The target was methylenetetrahydrofolate reductase, an enzyme of folate metabolism. The site was a largely helical surface, with a hydrophobic patch bordered by charged residues.

The target sequence, possibly a single domain, was: MSPDTGPIGNPLSSTGSTTATEFPARAPQRLAVSFEFSPPRTDAAEQTLWETVKRLTPLHPSFFSVTYGAGGSTRQRTHDTVARLKNETGIDAAAHLTCVAATQGEIDDIARAYWDAGIRHIVALRGDPPGGMGGQYTPHPGGYANAAALVTGLKKIGNFQISVAGYPEKHPASADEKADLENLKAKVDAGADRCITQFFFEAEDFLRFRDRAAAMGINVPIVPGIMPVSNFQAVNRIAGLCGSKVPSWFASMFDGLDDDLETRRMIAATVAGDLCRRLRDEGVEQFHFYTLNRADLTFAICHLLGVRPQ

The starting design, a 72-residue minibinder of three helices, was: SEEEEKEAMKKLARKAFRRVKKVARLIKKRGMTREERKAIRELKNKLKRLFKGYLDAAAEGIKEIEELLKED

Here is the predicted structure of the unmutated complex.
């Protein structure tokens, strides 16, 4: 079980459509939304990202977040993207920061640079070991031992708002469900302000995780991470890498639809929209979207939930 | 206007249920398992919740999906 591996974003190319516009019988409470991006690697990807940002900014998210790219070579790209988001939109922008394969001094210097640039929000993550998800995590000898230690260190550098990862799915082979919650508790006790979960497809997995966290005295918001998906093969691969279970009912819906993008988009928006609706009915007030740097599905789901441009 | 928005929602509901019917038909061609039947029913029910208030406009499509879900 890899409790501090952050969610990974994978780009899915899509063009969205507007979904349902109204279901409330009365004026609903406005939901808080946040949007996660990965830093672009090419000029074309950067253009796509900024078109997405332009489309999503009028939804007035609570914050954007930018992932820390695999392999460690993307630190500057993450910094540049976060800074640009903050400066161009005026919306809070969170930087993902991992502690794997780095000394405390290196991480602290990065955090100070963020603070000096006006960034006040960090998504604090352990990160994957060298060699990928299959490797055993061994902290750098002079580094932070885990994400909880990182949270403690960040709080000494500045009064950052800190988000941390949570993992709602049960692994039948794991004896460590309590250990996942104890890891989250340690991060919250160290000063984390919010938990953002790995993506999931069953509302009950999230709700059970939330309730168990509350029973352990974890009182910060537990925010569901939502990944809307219209390309099943890509989702199945990502879920396999992240340890998330793709329900069989979801998988069989895509058979025979390789050439029918609009039907795939309808399925994606329906599944994610109903998931969000169910969670809202159970008291969830904040949603974090793994956008894969595309606006269309995320915009449509937000619209369905009553989150619309101003 | 509010009336234009309601008509657009009715059209979307009809289109969405036609697409679920397409999915059900494709699966039935290859022999629909019990698990697949449950999955299509869940998708139909999700749409019914999302388009609550507009289901009269999609009644034919809903009925056709239910017919495809019958065991023979």

Binder helices 1 and 2 lay across target W249, M253, M266 and T270, with salt bridges to target D255, D260 and D274. All structures and binding effects described here, however plausible, were computed rather than measured.

## Round 1: positions 22 and 50

The starting design received K to M at position 22 and L to F at position 50. Binder K22 had formed a salt bridge with target D260, while L50 rested against target F23, T270, G273 and D274. Modelled with the target, the variant seemed a far weaker binder and was discarded. It could not be placed reliably; losing the salt bridge may have contributed, but neither substitution was tested alone.

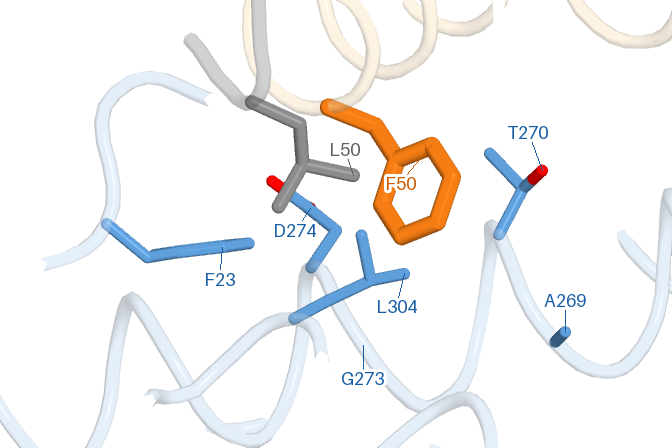
L to F at position 50, with the old side chain gray, the new one orange, and target residues including F23, T270 and D274 blue. In every panel, a dashed line is a polar contact in that particular model; a bond that most other predictions lack is treated as absent in the text.

## Round 2: positions 22 and 26

K to Y at position 22 was paired with L to M at position 26. In helix 1, K22 had bridged to target D260, and L26 had grazed the target loop at D255 to L257. The pair weakened predicted binding, leaving the starting design as the current lead. No dependable pose emerged, although a second loss involving K22 suggested that its charge mattered.

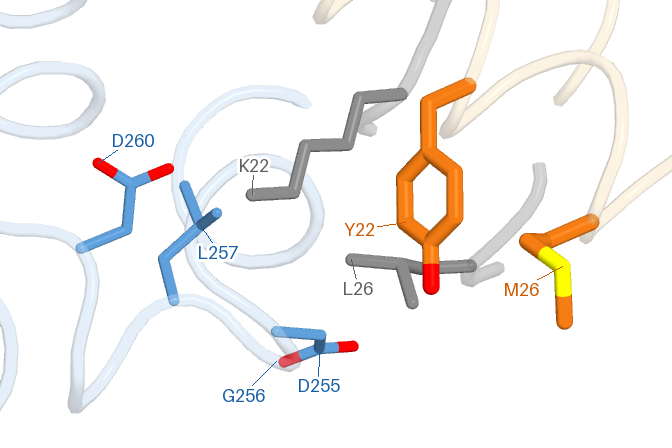
K to Y at position 22 and L to M at position 26, with target D255, G256, L257 and D260.

## Round 3: positions 42 and 46

Helix 2 received E to R at position 42 and K to V at position 46. E42 had lacked a stable contact, whereas K46 had formed a salt bridge with target D274. Predicted binding improved greatly, and the variant became the current lead.

Binder R42 took over the bridge to D274, despite lying near the like-charged target R278, and V46 packed against target T270 and D274. The binder shifted, bringing its K22, V23 and I27 against target L257, I267 and M253, respectively, while its R19 and R49 lost their salt bridges. Removing an acid and relocating the positive charge probably suited D274 and allowed better hydrophobic packing, although the two contributions could not be separated.

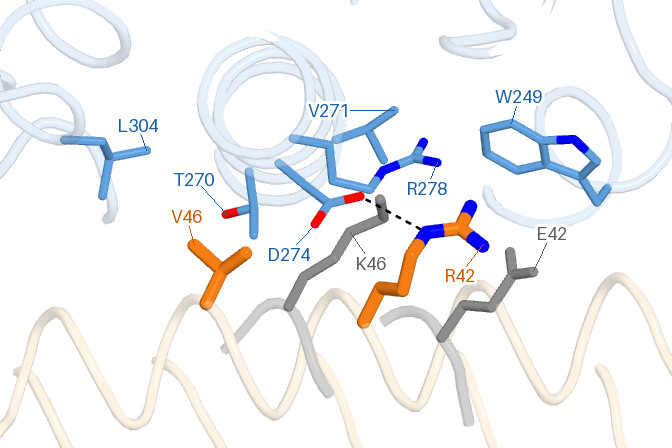
E to R at position 42 and K to V at position 46, with target T270, D274 and R278.

## Round 4: positions 50 and 66

L to Y at position 50 accompanied E to D at position 66. In the current lead, L50 had touched target L304, while E66 in helix 3 had no lasting contact. With both substitutions, the binder was predicted to bind more tightly and became the current lead.

Y50 kept the L304 contact and added packing and hydrogen bonds with target H303, L12 and S13, bonding to the backbone of the last two. Binder D66 remained unengaged, so tyrosine, which offers both a ring and a hydroxyl, was the likelier cause.

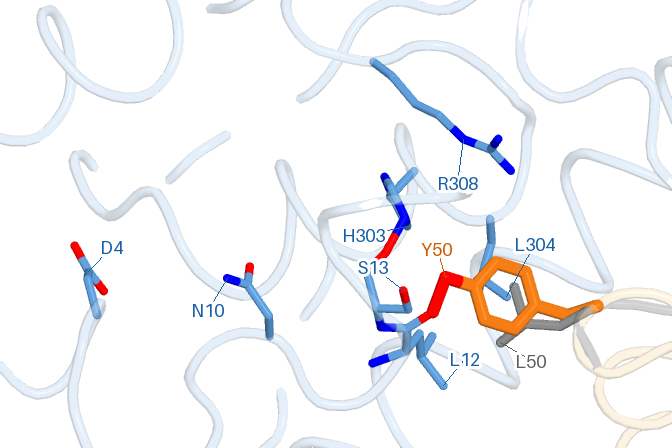
L to Y at position 50, with target L12, S13, H303 and L304.

## Round 5: positions 19 and 43

The substitutions were R to W at position 19 and L to F at position 43. R19 had lain against target E262, T263 and M266, and L43 against target T270 and V271. The prediction indicated severe harm to binding, and the pair was dropped. No trustworthy pose was obtained, but either aromatic ring may have been too bulky against the target helix.

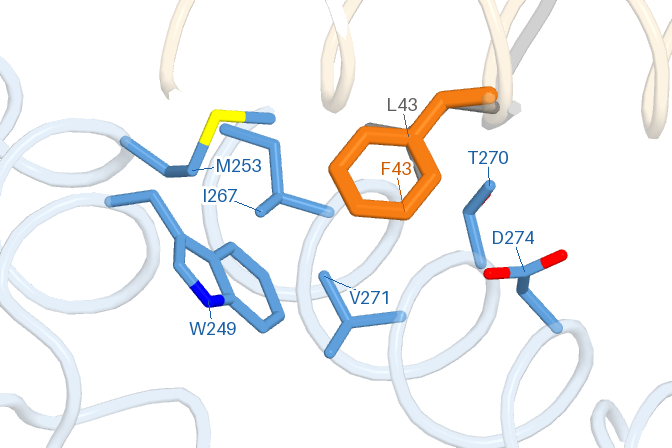
L to F at position 43, with target M253, T270 and V271.

## Round 6: positions 40 and 54

I to M at position 40 was combined with Y to R at position 54. I40 in helix 2 had touched target M253; the binder's loop residue Y54 had no regular partner. The change seemed to hurt modelled binding and was not kept. M40 still reached M253, but the pose moved and binder Y50 and F51 left target L12. These differences offered no clear explanation.

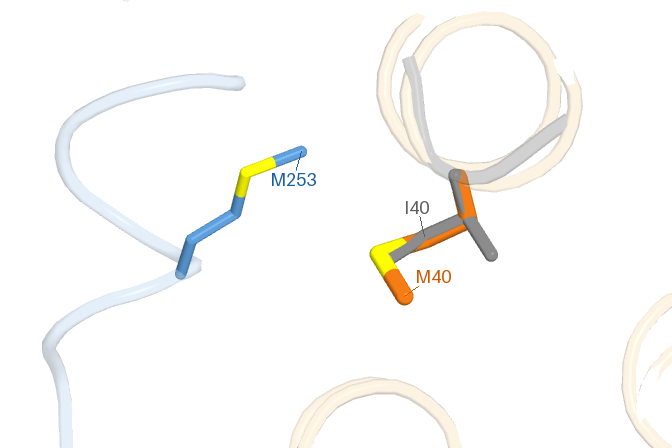
I to M at position 40, with target M253.

## Round 7: position 35

E to V at position 35 replaced a helix 2 residue lying against target W249. In the modelled complex, the variant seemed no different as a binder, so the current lead stood. V35 also touched W249, suggesting that this contact did not require a charge.

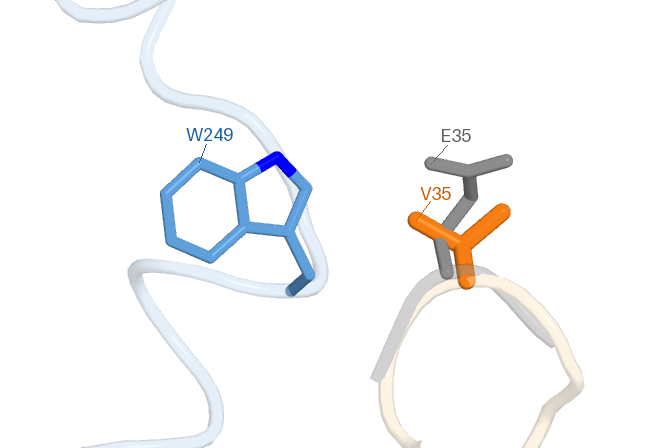
E to V at position 35, with target W249.

## Round 8: position 12

L to E at position 12 altered a helix 1 residue that had contacted target P11 and S13. The substitution left predicted binding essentially unchanged and was not retained. Binder E12 kept only the S13 contact, so the leucine's packing probably contributed little.

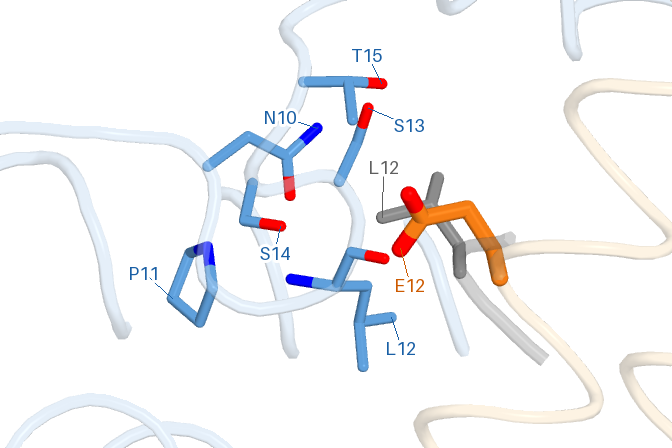
L to E at binder position 12, with target residues N10 to T15.

## Round 9: positions 12 and 52

L to K at position 12 came with K to Y at position 52. Binder L12 had touched target P11 and S13, while K52, in a binder loop, had no persistent contact. Computed binding remained comparable, and the current lead was kept. In a shifted pose, binder K12 made no stable contact and Y52 only brushed target F23, consistent with both positions being peripheral.

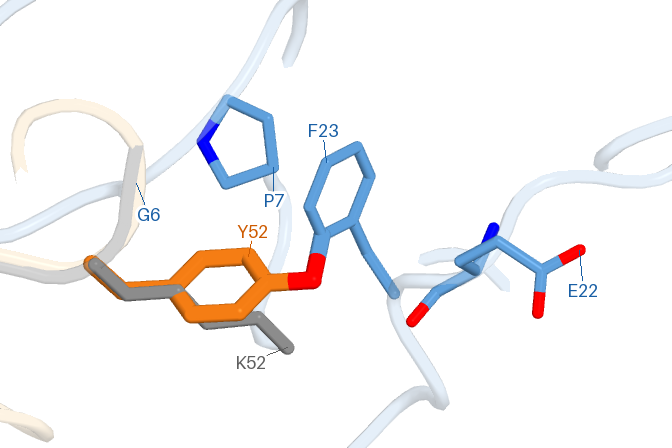
K to Y at position 52, with the old binder laid onto the new pose and target G6, P7, E22 and F23.

## Round 10: position 19

R to A at position 19 shortened a helix 1 side chain that had rested on target E262, T263 and M266. With alanine, the binder was expected to bind more tightly, and it became the current lead.

A19 packed against target T263, M266 and I267. As the pose adjusted, binder K15 formed a salt bridge with target E262, and binder A16 and V23 reached target M266 and L257, respectively. The small side chain probably let helix 1 settle closer, outweighing the contacts lost by binder V46, Y50 and F51.

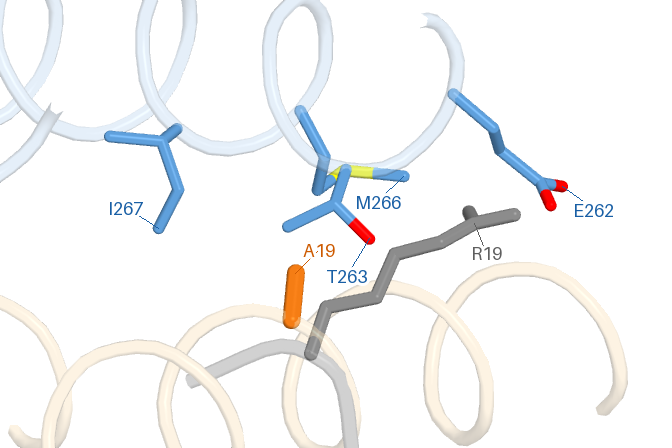
R to A at position 19, with target E262, T263, M266 and I267.

## Round 11: positions 36 and 47

Helix 2 received E to K at position 36 and L to Y at position 47. E36 had touched target W249 and hydrogen-bonded to target S252, while L47 lay on target T270. The modelled variant appeared a far weaker binder and was rejected. K36 scarcely reached S252, Y47 had no stable partner, and the displaced binder lost the bridge from its R42 to target D274. Either the charge reversal or the larger ring could have unseated the helix.

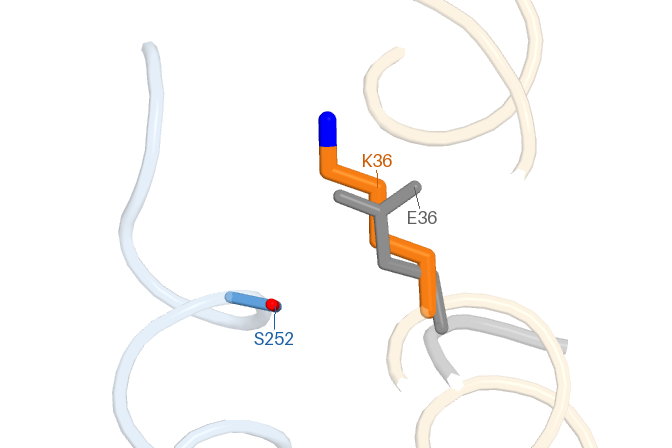
E to K at position 36, with the old binder laid onto the new pose and target S252.

## Round 12: positions 27 and 47

I to Y at position 27 was paired with L to V at position 47. I27 had contacted target S252, and L47 target T270. Together they greatly weakened predicted binding and were discarded.

Y27 packed against target S252 and M253 and hydrogen-bonded to the backbone of target W249, but binder R30 lost its bridge to target D255. V47 hardly reached T270. Both replacements of L47 had thus eroded that contact, suggesting that leucine fitted best, although neither was tested alone.

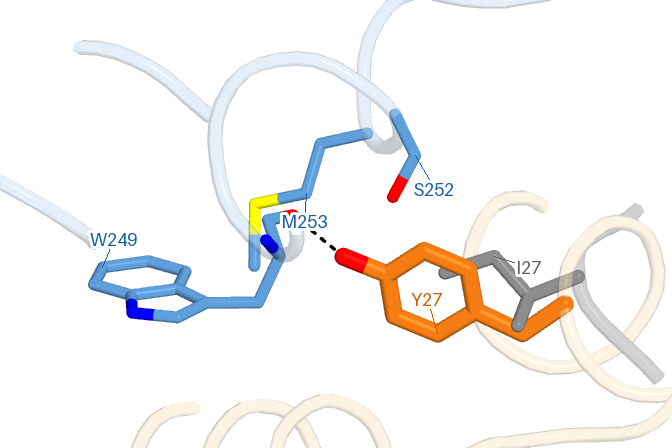
I to Y at position 27, with target W249, S252 and M253.

## Round 13: positions 34 and 61

R to G at position 34 and G to D at position 61 altered residues in helices 2 and 3 without lasting target contacts. They seemed not to matter for predicted binding and were not carried forward. Neither new residue engaged the target, which probably explained the tolerance.

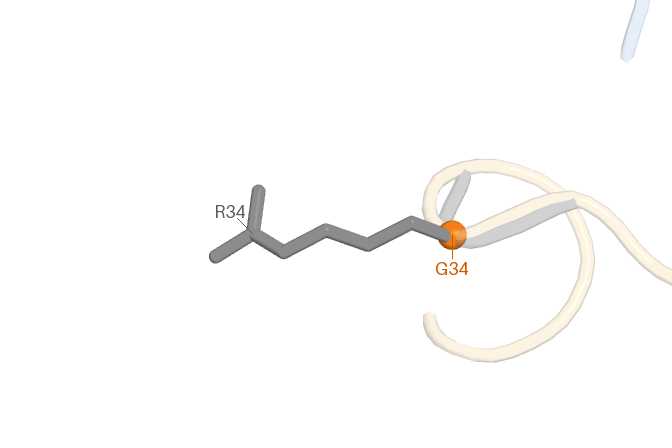
R to G at position 34, with no target residue near enough to draw.

## Round 14: positions 20 and 30

Helix 1 received V to L at position 20 and R to K at position 30. V20 had grazed target I267, while R30 had hydrogen-bonded to target S252 and bridged to target D255. The change made little difference to modelled binding, so the current lead remained. L20 likewise grazed I267, and K30 kept the bridge without the hydrogen bond, suggesting that a positive charge sufficed.

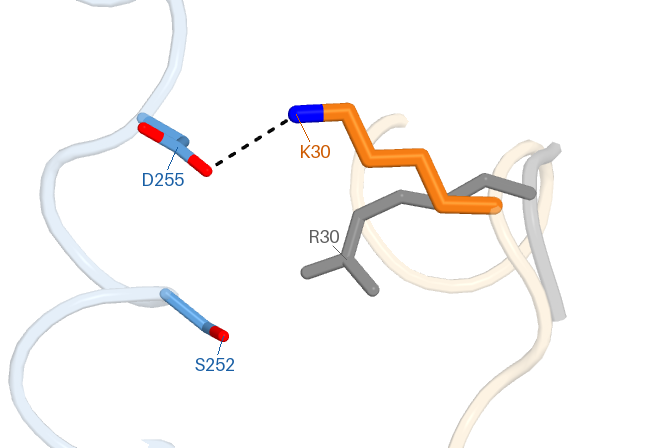
R to K at position 30, with target S252 and D255.

## Round 15: positions 19 and 49

A to L at position 19 accompanied R to H at position 49. A19 had touched target T263, M266 and I267; R49 had lain against target R277 and bridged to target D281. Predicted binding deteriorated, and neither substitution was kept. L19 exchanged I267 for target E262, binder K22 and V23 left target L257, and H49 stayed against R277 but lost the bridge. Renewed bulk at position 19, the missing bridge or both may have been responsible.

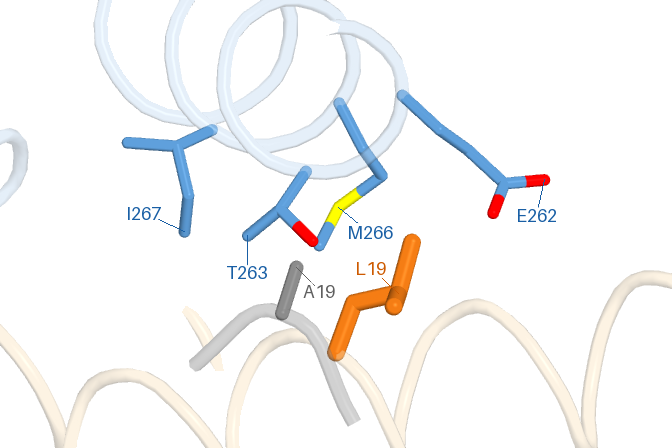
A to L at position 19, with target E262, T263, M266 and I267.

## Round 16: positions 20 and 61

V to L at position 20 was combined with G to F at position 61. V20 had lightly touched target I267, and G61 had no regular partner. With both, the binder was predicted to bind about as tightly, and the current lead stood. L20 still only brushed I267 and F61 remained unengaged, so the added bulk apparently found little use.

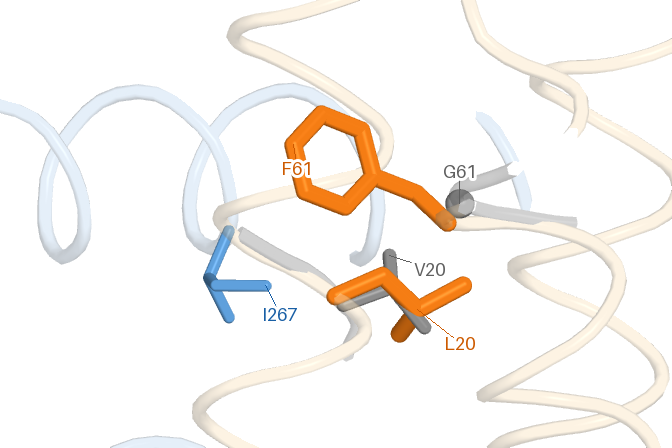
V to L at position 20 and G to F at position 61, with target I267.

## The resulting design and its interface

The best design was that of round 10, which carried A19, R42, V46, Y50 and D66 and was predicted to bind far better than the starting design.

Its sequence was: SEEEEKEAMKKLARKAFRAVKKVARLIKKRGMTREERKAIRRLKNVLKRYFKGYLDAAAEGIKEIDELLKED

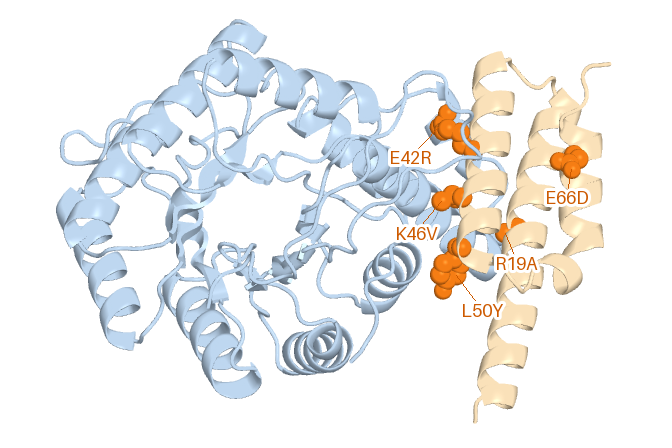
The whole final complex, with the target pale blue, the binder pale orange and side chains differing from the start as orange spheres.

The predictions favored two binder helices with compact hydrophobic side chains at the centre of the interface. Alanine at position 19, facing target T263, M266 and I267, was the only gain isolated by a single substitution. Binder V23, I40, L43 and L47 covered the patch around target M253 and T270. At one end, binder E36 hydrogen-bonded to target S252; at the other, tyrosine at position 50 appeared to suit target H303 and L304.

Around this centre, the predictions favored positive side chains opposite the target's acids: binder K15, K22, R30, R42 and R49 paired with target E262, D260, D255, D274 and D281, respectively. Arginine at position 42 was favored together with valine at 46, and lysine also served at 30. Positions 12, 20, 34, 35, 52 and 61 tolerated the substitutions tried. Although the evidence came from paired substitutions, the predictions argued against bulk at position 19, aromatic rings at 27 or 43, replacing L47, reversing the charge at 36, and removing the positive charge at 22 or 49.